An antibody Fv against a DUF6966 domain-containing protein

The target is a DUF6966 domain-containing protein from the Telluria group, possibly a single domain of it. All structures and effects on binding described here are predicted, and none has been measured.

Target: MQENVQTVLLEMASLLRAYYDTDWGKAYEKLANYIVVSPDETARRILASYGGMGSINDVVLTSAGRPLIEENNRFDLLRSQLKRLCLNSLNGPSIS

Starting design: VH: EVQLQQSGPELVKPGASVKVSCKASGYTSSSQPVYWVKQSHGKSLEWIGYINIDTGSTSYNQKFKGKATLTVDKSSSTAFMHLNSLTSEDSAVYYCARKFLEDGISKEYWGQGTSVTVSS VL: DIVLTQSPASLAVSLGQRATISCKASQSLEYDGTSELNWYQQKPGQPPKLLIYAATFLESAIPARFSGSGSGTDFTLNIHPVQEEDAATYYCQQSLQLPYTFGGGTKLEIK

In silico complex, binder last:
């Protein structure tokens, strides 16, 4: 479980550093380290990155001012997978 | 410490143009978009659009196409919203907003707002 | 565009009691396991402040007396116990699809 989340975070961090924003990439690398030692708190921090305006949901990967097709398709899958893994770790969205 | 500082209030005549600025401080690099929101007196909030600081890429609410133009000065990390052909219906407070990340924590920041008043 | 309808338009609640604010979306906001509905607080002369994201999750540093519930099209913000500093206007906002849209607002007064 935590290894799956860590792997997804690290791949997303790599794509973010390369094609979006180094600060988002660094943040996701830190979350990948934290998920191993503090899984529940880290899952909440990850889900917080999906909230509000300017969230991870608004990310479009670009190179030289052009959106990337394959990289965005991959990122879309990772983003959806990460969200589901974190929600499942916290017993889903109905736990509010 | 991240802060978004907007330019000061504008009192202008119909038909004029204004340029509202939004500058981040306390953050060294960012391609996160700047979002712009309009709030007319006594009314709800309306999303105008966004601009990516690094690429200059924009997206607009169709309602504001032709009215608002979003630009960026990458070197100063400053976003601008240009409003043209102003009428009394453009009188509002305009906000910018951004999300920033610190130590794995995301937080949404809003500028203080810029009042634009269009009077005959 | 997704229309968000808030009710009531205003309410007055005594200190320590429960305030309940409703938001109804013109279409489902469900996406990939969560509803993409946010709650904002705005005090006079201040910008909006994010309280709740994805319908039910509390933003960092927001007191636990704020809670969100609901899914799909029907959502509720609860404030319990209400405190003096909670006097504000509350907006729901959807982040499912562009253009993002806001509800009409609910003004909370403390009585």
């Amino acid at each position: 479980m935590q290894e799956n989340v860590q792997t997804v975070l690290l791949e997303m961090a790599s794509l973010l550093r390369a094609y979006y924003d180094t600060d988002w990439g660094k943040a996701y690398e830190k979350l990948a380290n934290y998920i191993v030692v503090s899984p529940d708190e880290t899952a909440r921090r990850i889900l917080a990155s999906y909230g509000g305006m300017g969230s991870i949901n608004d990310v479009v990967l670009t190179s030289a001012g052009r959106p990337l097709i394959e990289e965005n398709n991959r990122f879309d899958l990772l983003r959806s997978q990460l969200k589901r893994l974190c929600l499942n770790s916290l017993n889903g969205p109905s736990i509010s | 410490e991240v802060q978004l500082q907007q330019s000061g209030p504008e009192l202008v005549k119909p038909g004029a143009s204004v340029k509202v600025s939004c500058k981040a401080s306390g953050y060294t690099s960012s391609s996160q978009p700047v979002y712009w929101v309009k709030q007319s007196h006594g009314k709800s909030l309306e999303w105008i659009g966004y601009i990516n600081i690094d690429t200059g890429s924009t997206s607009y609410n169709q309602k504001f196409k032709g009215k608002a133009t979003l630009t960026v000065d990458k070197s100063s990390s400053t976003a601008f919203m240009h409003l043209n052909s102003l009428t009394s219906e453009d009188s509002a407070v305009y906000y910018c907003a951004r999300k920033f990340l610190e130590d794995g924590i995301s937080k949404e920041y809003w500028g203080q707002g810029t009042s634009v008043t269009v009077s005959s | 565009d997704i229309v968000l309808t808030q009710s009531p338009a205003s309410l007055a609640v005594s200190l320590g009691q429960r305030a309940t604010i409703s938001c109804k979306a013109s279409q489902s906001l469900e996406y990939d396991g969560t509803s993409e509905l946010n709650w904002y607080q705005q005090k006079p002369g201040q910008p909006p402040k994010l309280l709740i994201y994805a319908a039910t999750f509390l933003e960092s540093a927001i007191p636990a007396r704020f809670s969100g519930s609901g899914s799909g099209t029907d959502f509720t913000l609860n404030i319990h116990p209400v405190q003096e500093e909670d006097a504000a206007t509350y907006y729901c906002q959807q982040s499912l699809q562009l253009p993002y849209t806001f509800g009409g607002g609910t003004k909370l007064e403390i009585k």

Residues are numbered sequentially along each chain, and binder residues are marked VH or VL. The starting Fv straddles the target's G51–S55 loop. CDR-H1 meets target Y20–W24, CDR-H3 runs from target A27 and K30 to the loop, and CDR-L1 lies against the helix bearing target S80, K83, R84 and L87. Each mutant is compared with the reference, the best design so far, which changes only when a mutant improves on it.

1. The first mutant combines VH K99I and VL T56Y. VH K99 hydrogen-bonds to the backbone of target G51 and rests against G54 and S55, while VL T56 only grazes target S96. In terms of predicted binding, the pair is a step backward. VH I99 lies along target M53–S55 but cannot supply the hydrogen bond, and VL Y56 finds no steady partner. The lost bond may matter, though either substitution could be responsible.

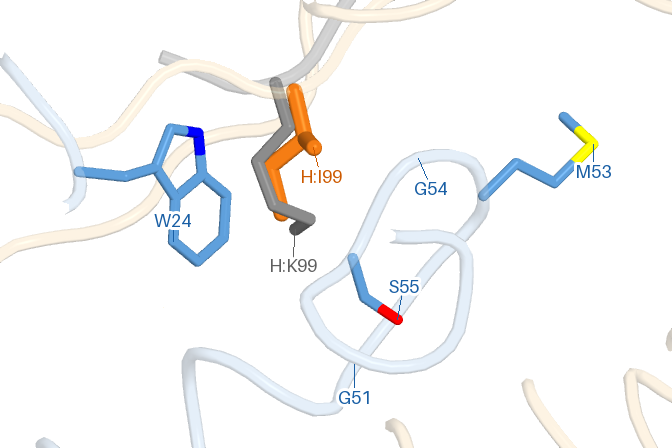
VH K99I near target G51 and M53–S55, with the old side chain gray, the new one orange and target residues blue. Each close-up shows one of several predicted models, with close polar atoms joined by dashes; the text counts only contacts that most of the models share.

2. VH Y35S shrinks a tyrosine that covers target M53 and G54 and hydrogen-bonds to D58. With this substitution, the reference is expected to be roughly matched as a binder, and so it stays. VH S35 retains only the M53 contact, which suggests that the ring and its bond to D58 add little.

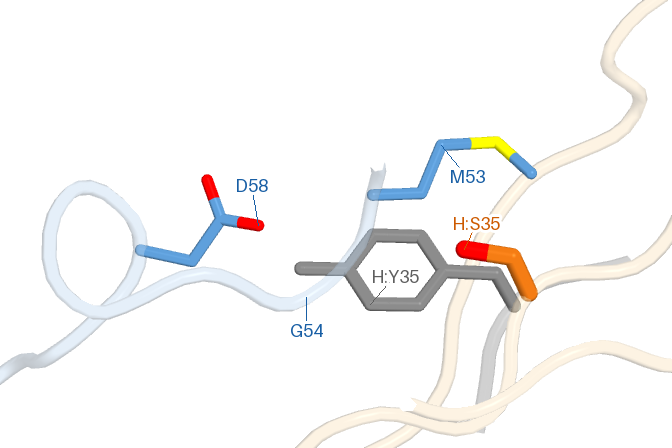
VH Y35S with target M53, G54 and D58.

3. VH S30D is paired with VL D32G. VH S30 brushes target D21, whereas VL D32 hydrogen-bonds to target S80, leans on K83 and forms a salt bridge with R84. The predicted call is worse. VH D30 has no steady contact, and VL G32 merely skims the helix. Removing an acid from a basic patch is a plausible cost, but so is adding one near target D21.

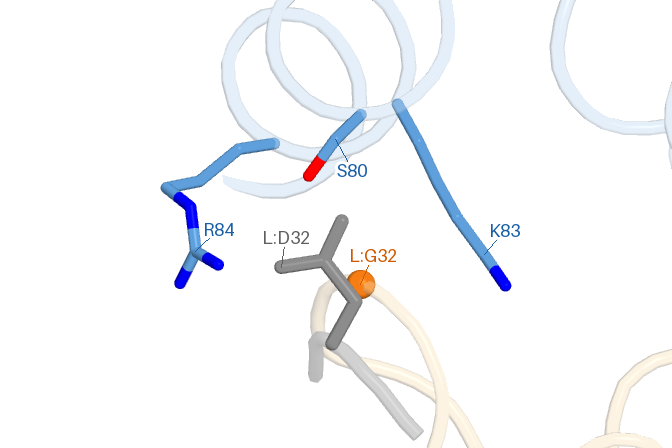
VL D32G with target S80, K83 and R84.

4. VH S31L and VH G104L introduce leucines into CDR-H1 and CDR-H3. VH S31 touches target Y20 and hydrogen-bonds to its backbone, while VH G104 hardly reaches target A27, L31 and R45. When both are applied, predicted binding rises sharply, and the mutant becomes the reference. VH L31 lies against target D23 and W24, and VH L104 against target A27, K30, L31 and Y34. Burial of nonpolar surface is the likely benefit, although this mutant cannot show which leucine supplies it.

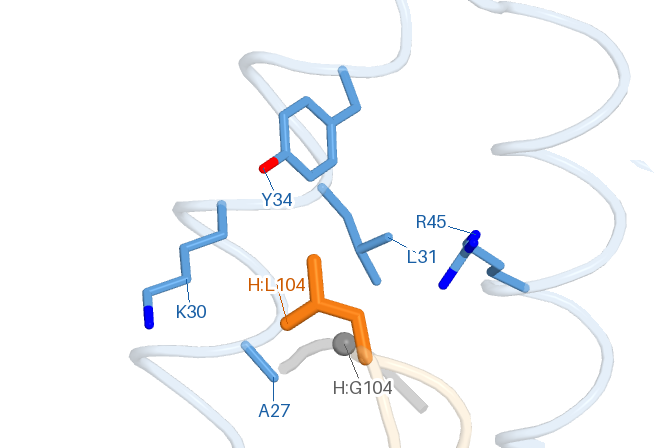
VH G104L with target A27, K30, L31, Y34 and R45.

5. VH I53P accompanies VL Y31K. VH I53 has no steady target contact, and VL Y31 hydrogen-bonds through its backbone to target K83. For computed binding, this is a step down from the reference. VH P53 stays off the target and VL K31 keeps the backbone bond, so local contacts explain little. Elsewhere, VH L31 loses target D23 and W24, perhaps because the proline disturbs neighboring loops, but the two substitutions cannot be separated.

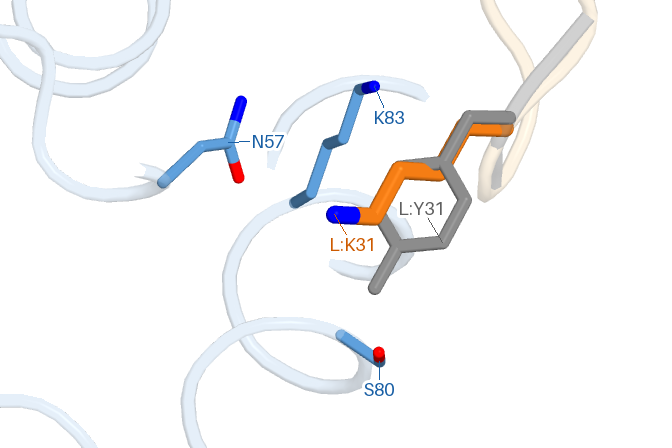
VL Y31K with target N57, S80 and K83.

6. VH Q32N and VH D54T both lie near target D21. VH Q32 contacts Y20 and D21 and bonds to D21 through its backbone, while VH D54 holds a like charge close to that aspartate. With these substitutions, the reference is predicted to be outperformed, and both are carried forward. The shorter VH N32 keeps those contacts and adds hydrogen bonds to target D21 and W24, and the neutral VH T54 brushes Y20. Better hydrogen bonding and relief of repulsion may each contribute.

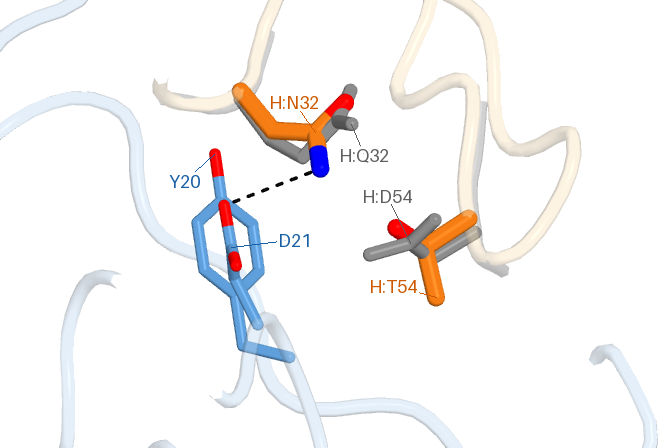
VH Q32N and VH D54T with target Y20 and D21.

7. VL Y53Q replaces a framework tyrosine that spans target L47, A48 and G51 and hydrogen-bonds to the A48 backbone. The computed verdict is far worse. VL Q53 bonds to the backbones of A48 and G51 but leaves L47, and some CDR-H1 contacts also disappear. A flexible amide is apparently a poor substitute for a broad, rigid ring against these nonpolar residues, even when it adds a hydrogen bond.

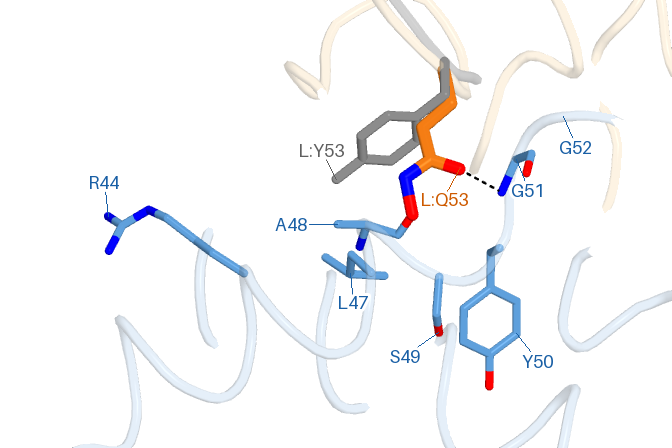
VL Y53Q with target R44 and L47–G52.

8. VL S95N enlarges a CDR-L3 residue that just reaches target G52. If it is applied, binding is expected to go down. VL N95 gains a hydrogen bond to the G52 backbone, so the contacts do not account for the decline. Crowding, or the cost of stripping water from the amide, may outweigh the bond.

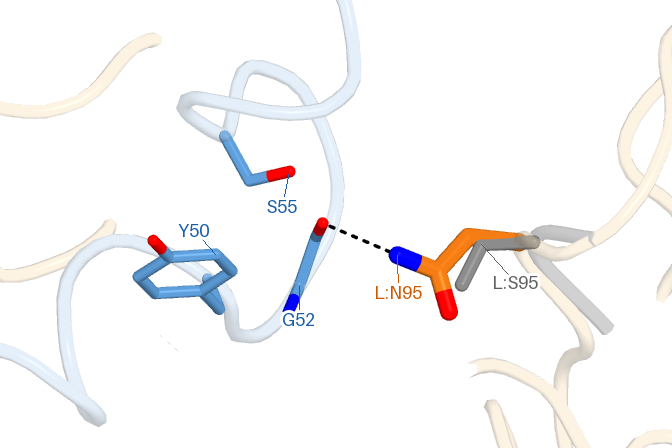
VL S95N with target Y50, G52 and S55.

9. VH L101I is combined with VL D32P. VH L101 rests on target A27, and VL D32 contacts target S80 and K83, with a hydrogen bond to S80. In terms of modelled binding, the pair is a large step backward. VH I101 reaches target W24, A27 and Y28, but VL P32 loses steady contact and VH L31 leaves D23 and W24. Both mutants lacking VL D32 fare poorly, which hints that it matters, though each carries another substitution.

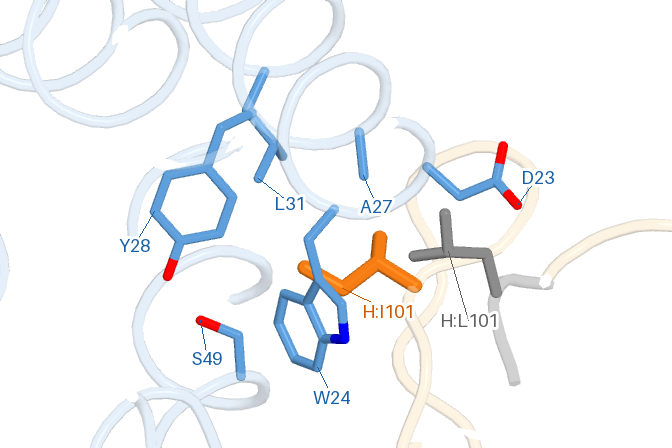
VH L101I with target D23, W24, A27, Y28, L31 and S49.

10. VL Y31R alters the tyrosine whose backbone bonds to target K83. With arginine here, the model has the reference surpassed, and the mutant takes its place. VL R31 keeps the bond but brings a like charge near K83, so its own contacts do not explain the gain. The effect may be indirect, since VH Y50 now engages target D58 and VH L104 regains target L31. Positive charge alone is thus unlikely to explain the result of mutant 5.

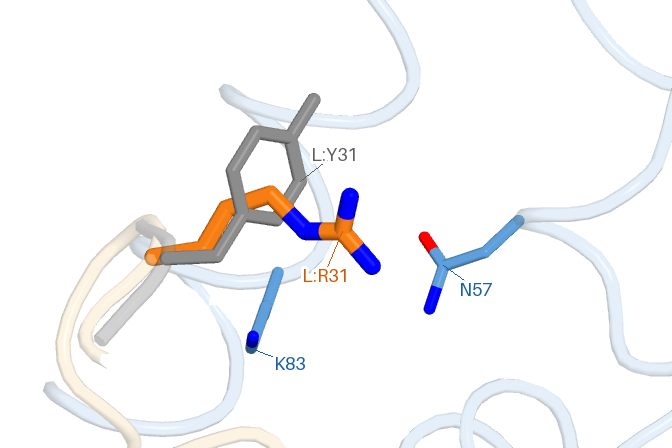
VL Y31R with target N57 and K83.

11. VL T34H replaces a threonine that hydrogen-bonds to target K83 and nestles against K83 and L87. The prediction comes out worse. VL H34 still touches both residues, but its hydrogen bond is gone, as is the one from the VL R31 backbone. A small hydroxyl side chain seems to suit the lysine better than an imidazole ring does.

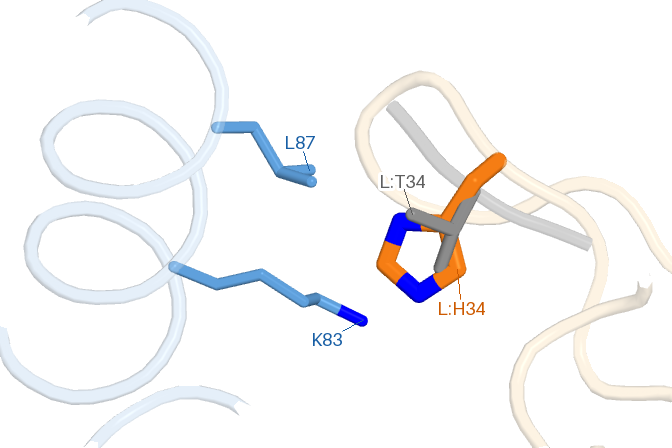
VL T34H with target K83 and L87.

12. VH L104E puts an acid in place of the leucine lying against target K30, L31 and Y34. When it is applied, predicted binding stays essentially flat, and the leucine is kept. VH E104 gives up target L31, retains K30 and Y34, and forms a salt bridge with K30. Either the exchange is even or this position contributes little.

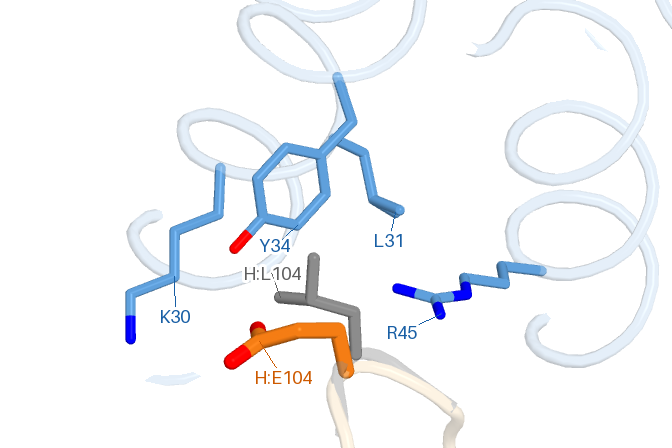
VH L104E with target K30, L31, Y34 and R45.

13. VH L104G restores the original glycine, removing the side chain that meets target K30, L31 and Y34. For predicted binding, this is neither a clear gain nor a clear loss, and the reference stands. VH G104 only skims target L31 and R45. With leucine, glutamate and glycine performing alike, the position appears permissive, which points to VH S31L as the main source of the gain in mutant 4.

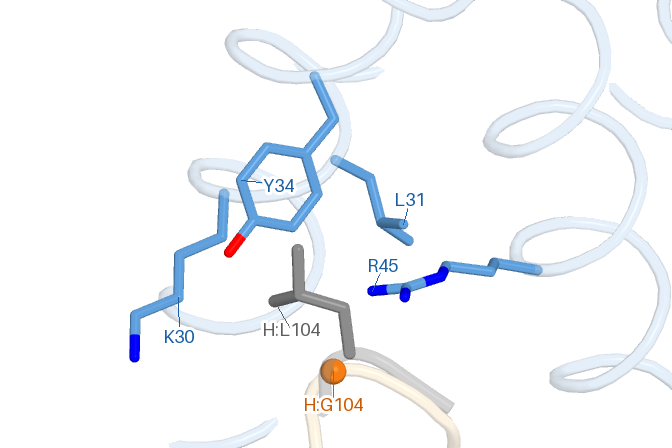
VH L104G with target K30, L31, Y34 and R45.

14. VH L31S restores serine where leucine covers target D23 and W24. After this reversion, the reference is expected to remain the better binder. VH S31 hydrogen-bonds to target D21 instead, while its neighbor VH N32 loses its Y20 contact and its bonds to D21. The leucine probably both shields the tryptophan and helps to seat CDR-H1.

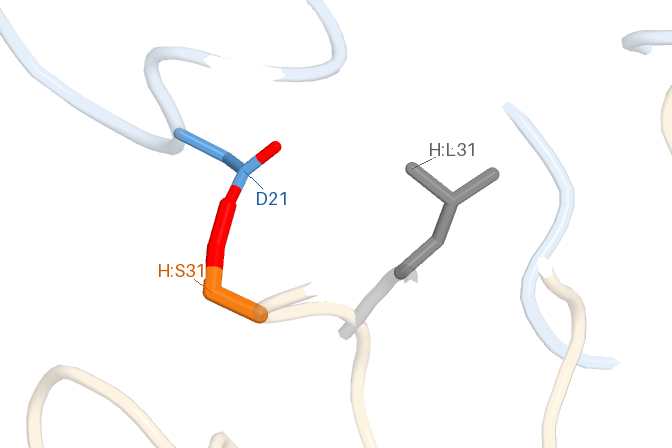
VH L31S with target D21, the old binder superposed on the new pose.

15. VH K99G removes the lysine that bonds to the target G51 backbone and lies along G54 and S55. The modelled call is worse. VH G99 retains only a faint contact with G54, and VH L31 slips off target D23 and W24. Isoleucine in mutant 1 also lacks the G51 bond, so a long side chain with a hydrogen-bond donor at its tip probably suits this loop.

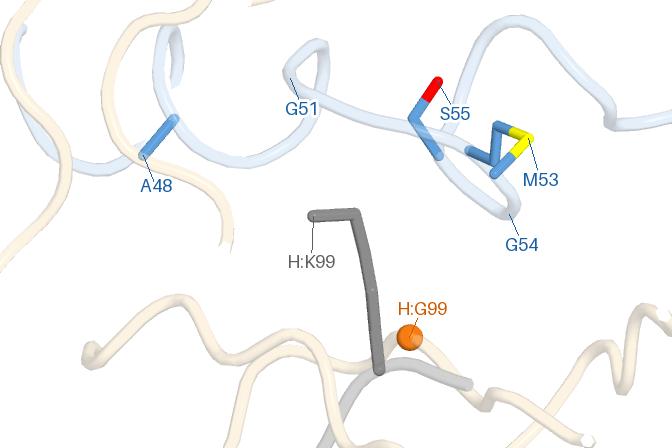
VH K99G with target A48, G51 and M53–S55.

The best design overall is mutant 10, carrying VH S31L, Q32N, D54T and G104L with VL Y31R. It is predicted to bind far better than the starting Fv, and its interface is modelled with confidence.

Final design: VH: EVQLQQSGPELVKPGASVKVSCKASGYTSSLNPVYWVKQSHGKSLEWIGYINITTGSTSYNQKFKGKATLTVDKSSSTAFMHLNSLTSEDSAVYYCARKFLEDLISKEYWGQGTSVTVSS VL: DIVLTQSPASLAVSLGQRATISCKASQSLERDGTSELNWYQQKPGQPPKLLIYAATFLESAIPARFSGSGSGTDFTLNIHPVQEEDAATYYCQQSLQLPYTFGGGTKLEIK

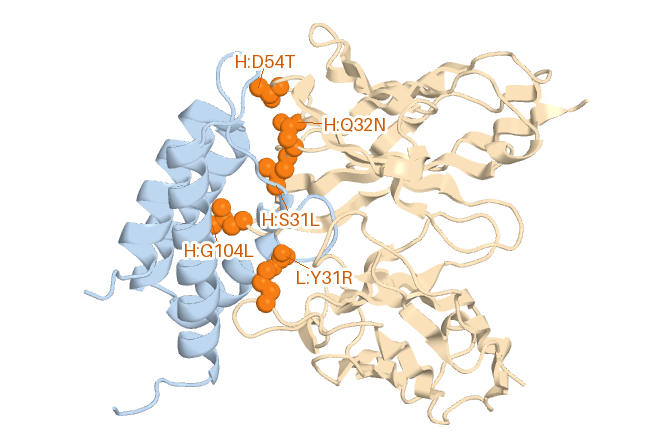
The final complex, with the target pale blue, the binder pale orange and side chains that differ from the start as orange spheres.

Around target Y20–W24, the predictions favor a nonpolar leucine at VH 31 and, as a pair, a short amide at VH 32 with a neutral residue at VH 54. At target A48 and the glycine-rich loop, they favor an aromatic ring at VL 53, a lysine at VH 99 to reach the G51 backbone, and a small serine at VL 95. Along the basic S80–L87 helix, they favor threonine at VL 34, arginine over tyrosine at VL 31 for reasons that remain unclear, and probably aspartate at VL 32. VH 35 and VH 104 tolerate the substitutions tried.

The predictions argue against trading VH L31 or VL Y53 for smaller polar residues, stripping VH K99, or enlarging VL T34 and VL S95. On this surface, a new hydrogen bond or salt bridge is not enough by itself to improve predicted binding.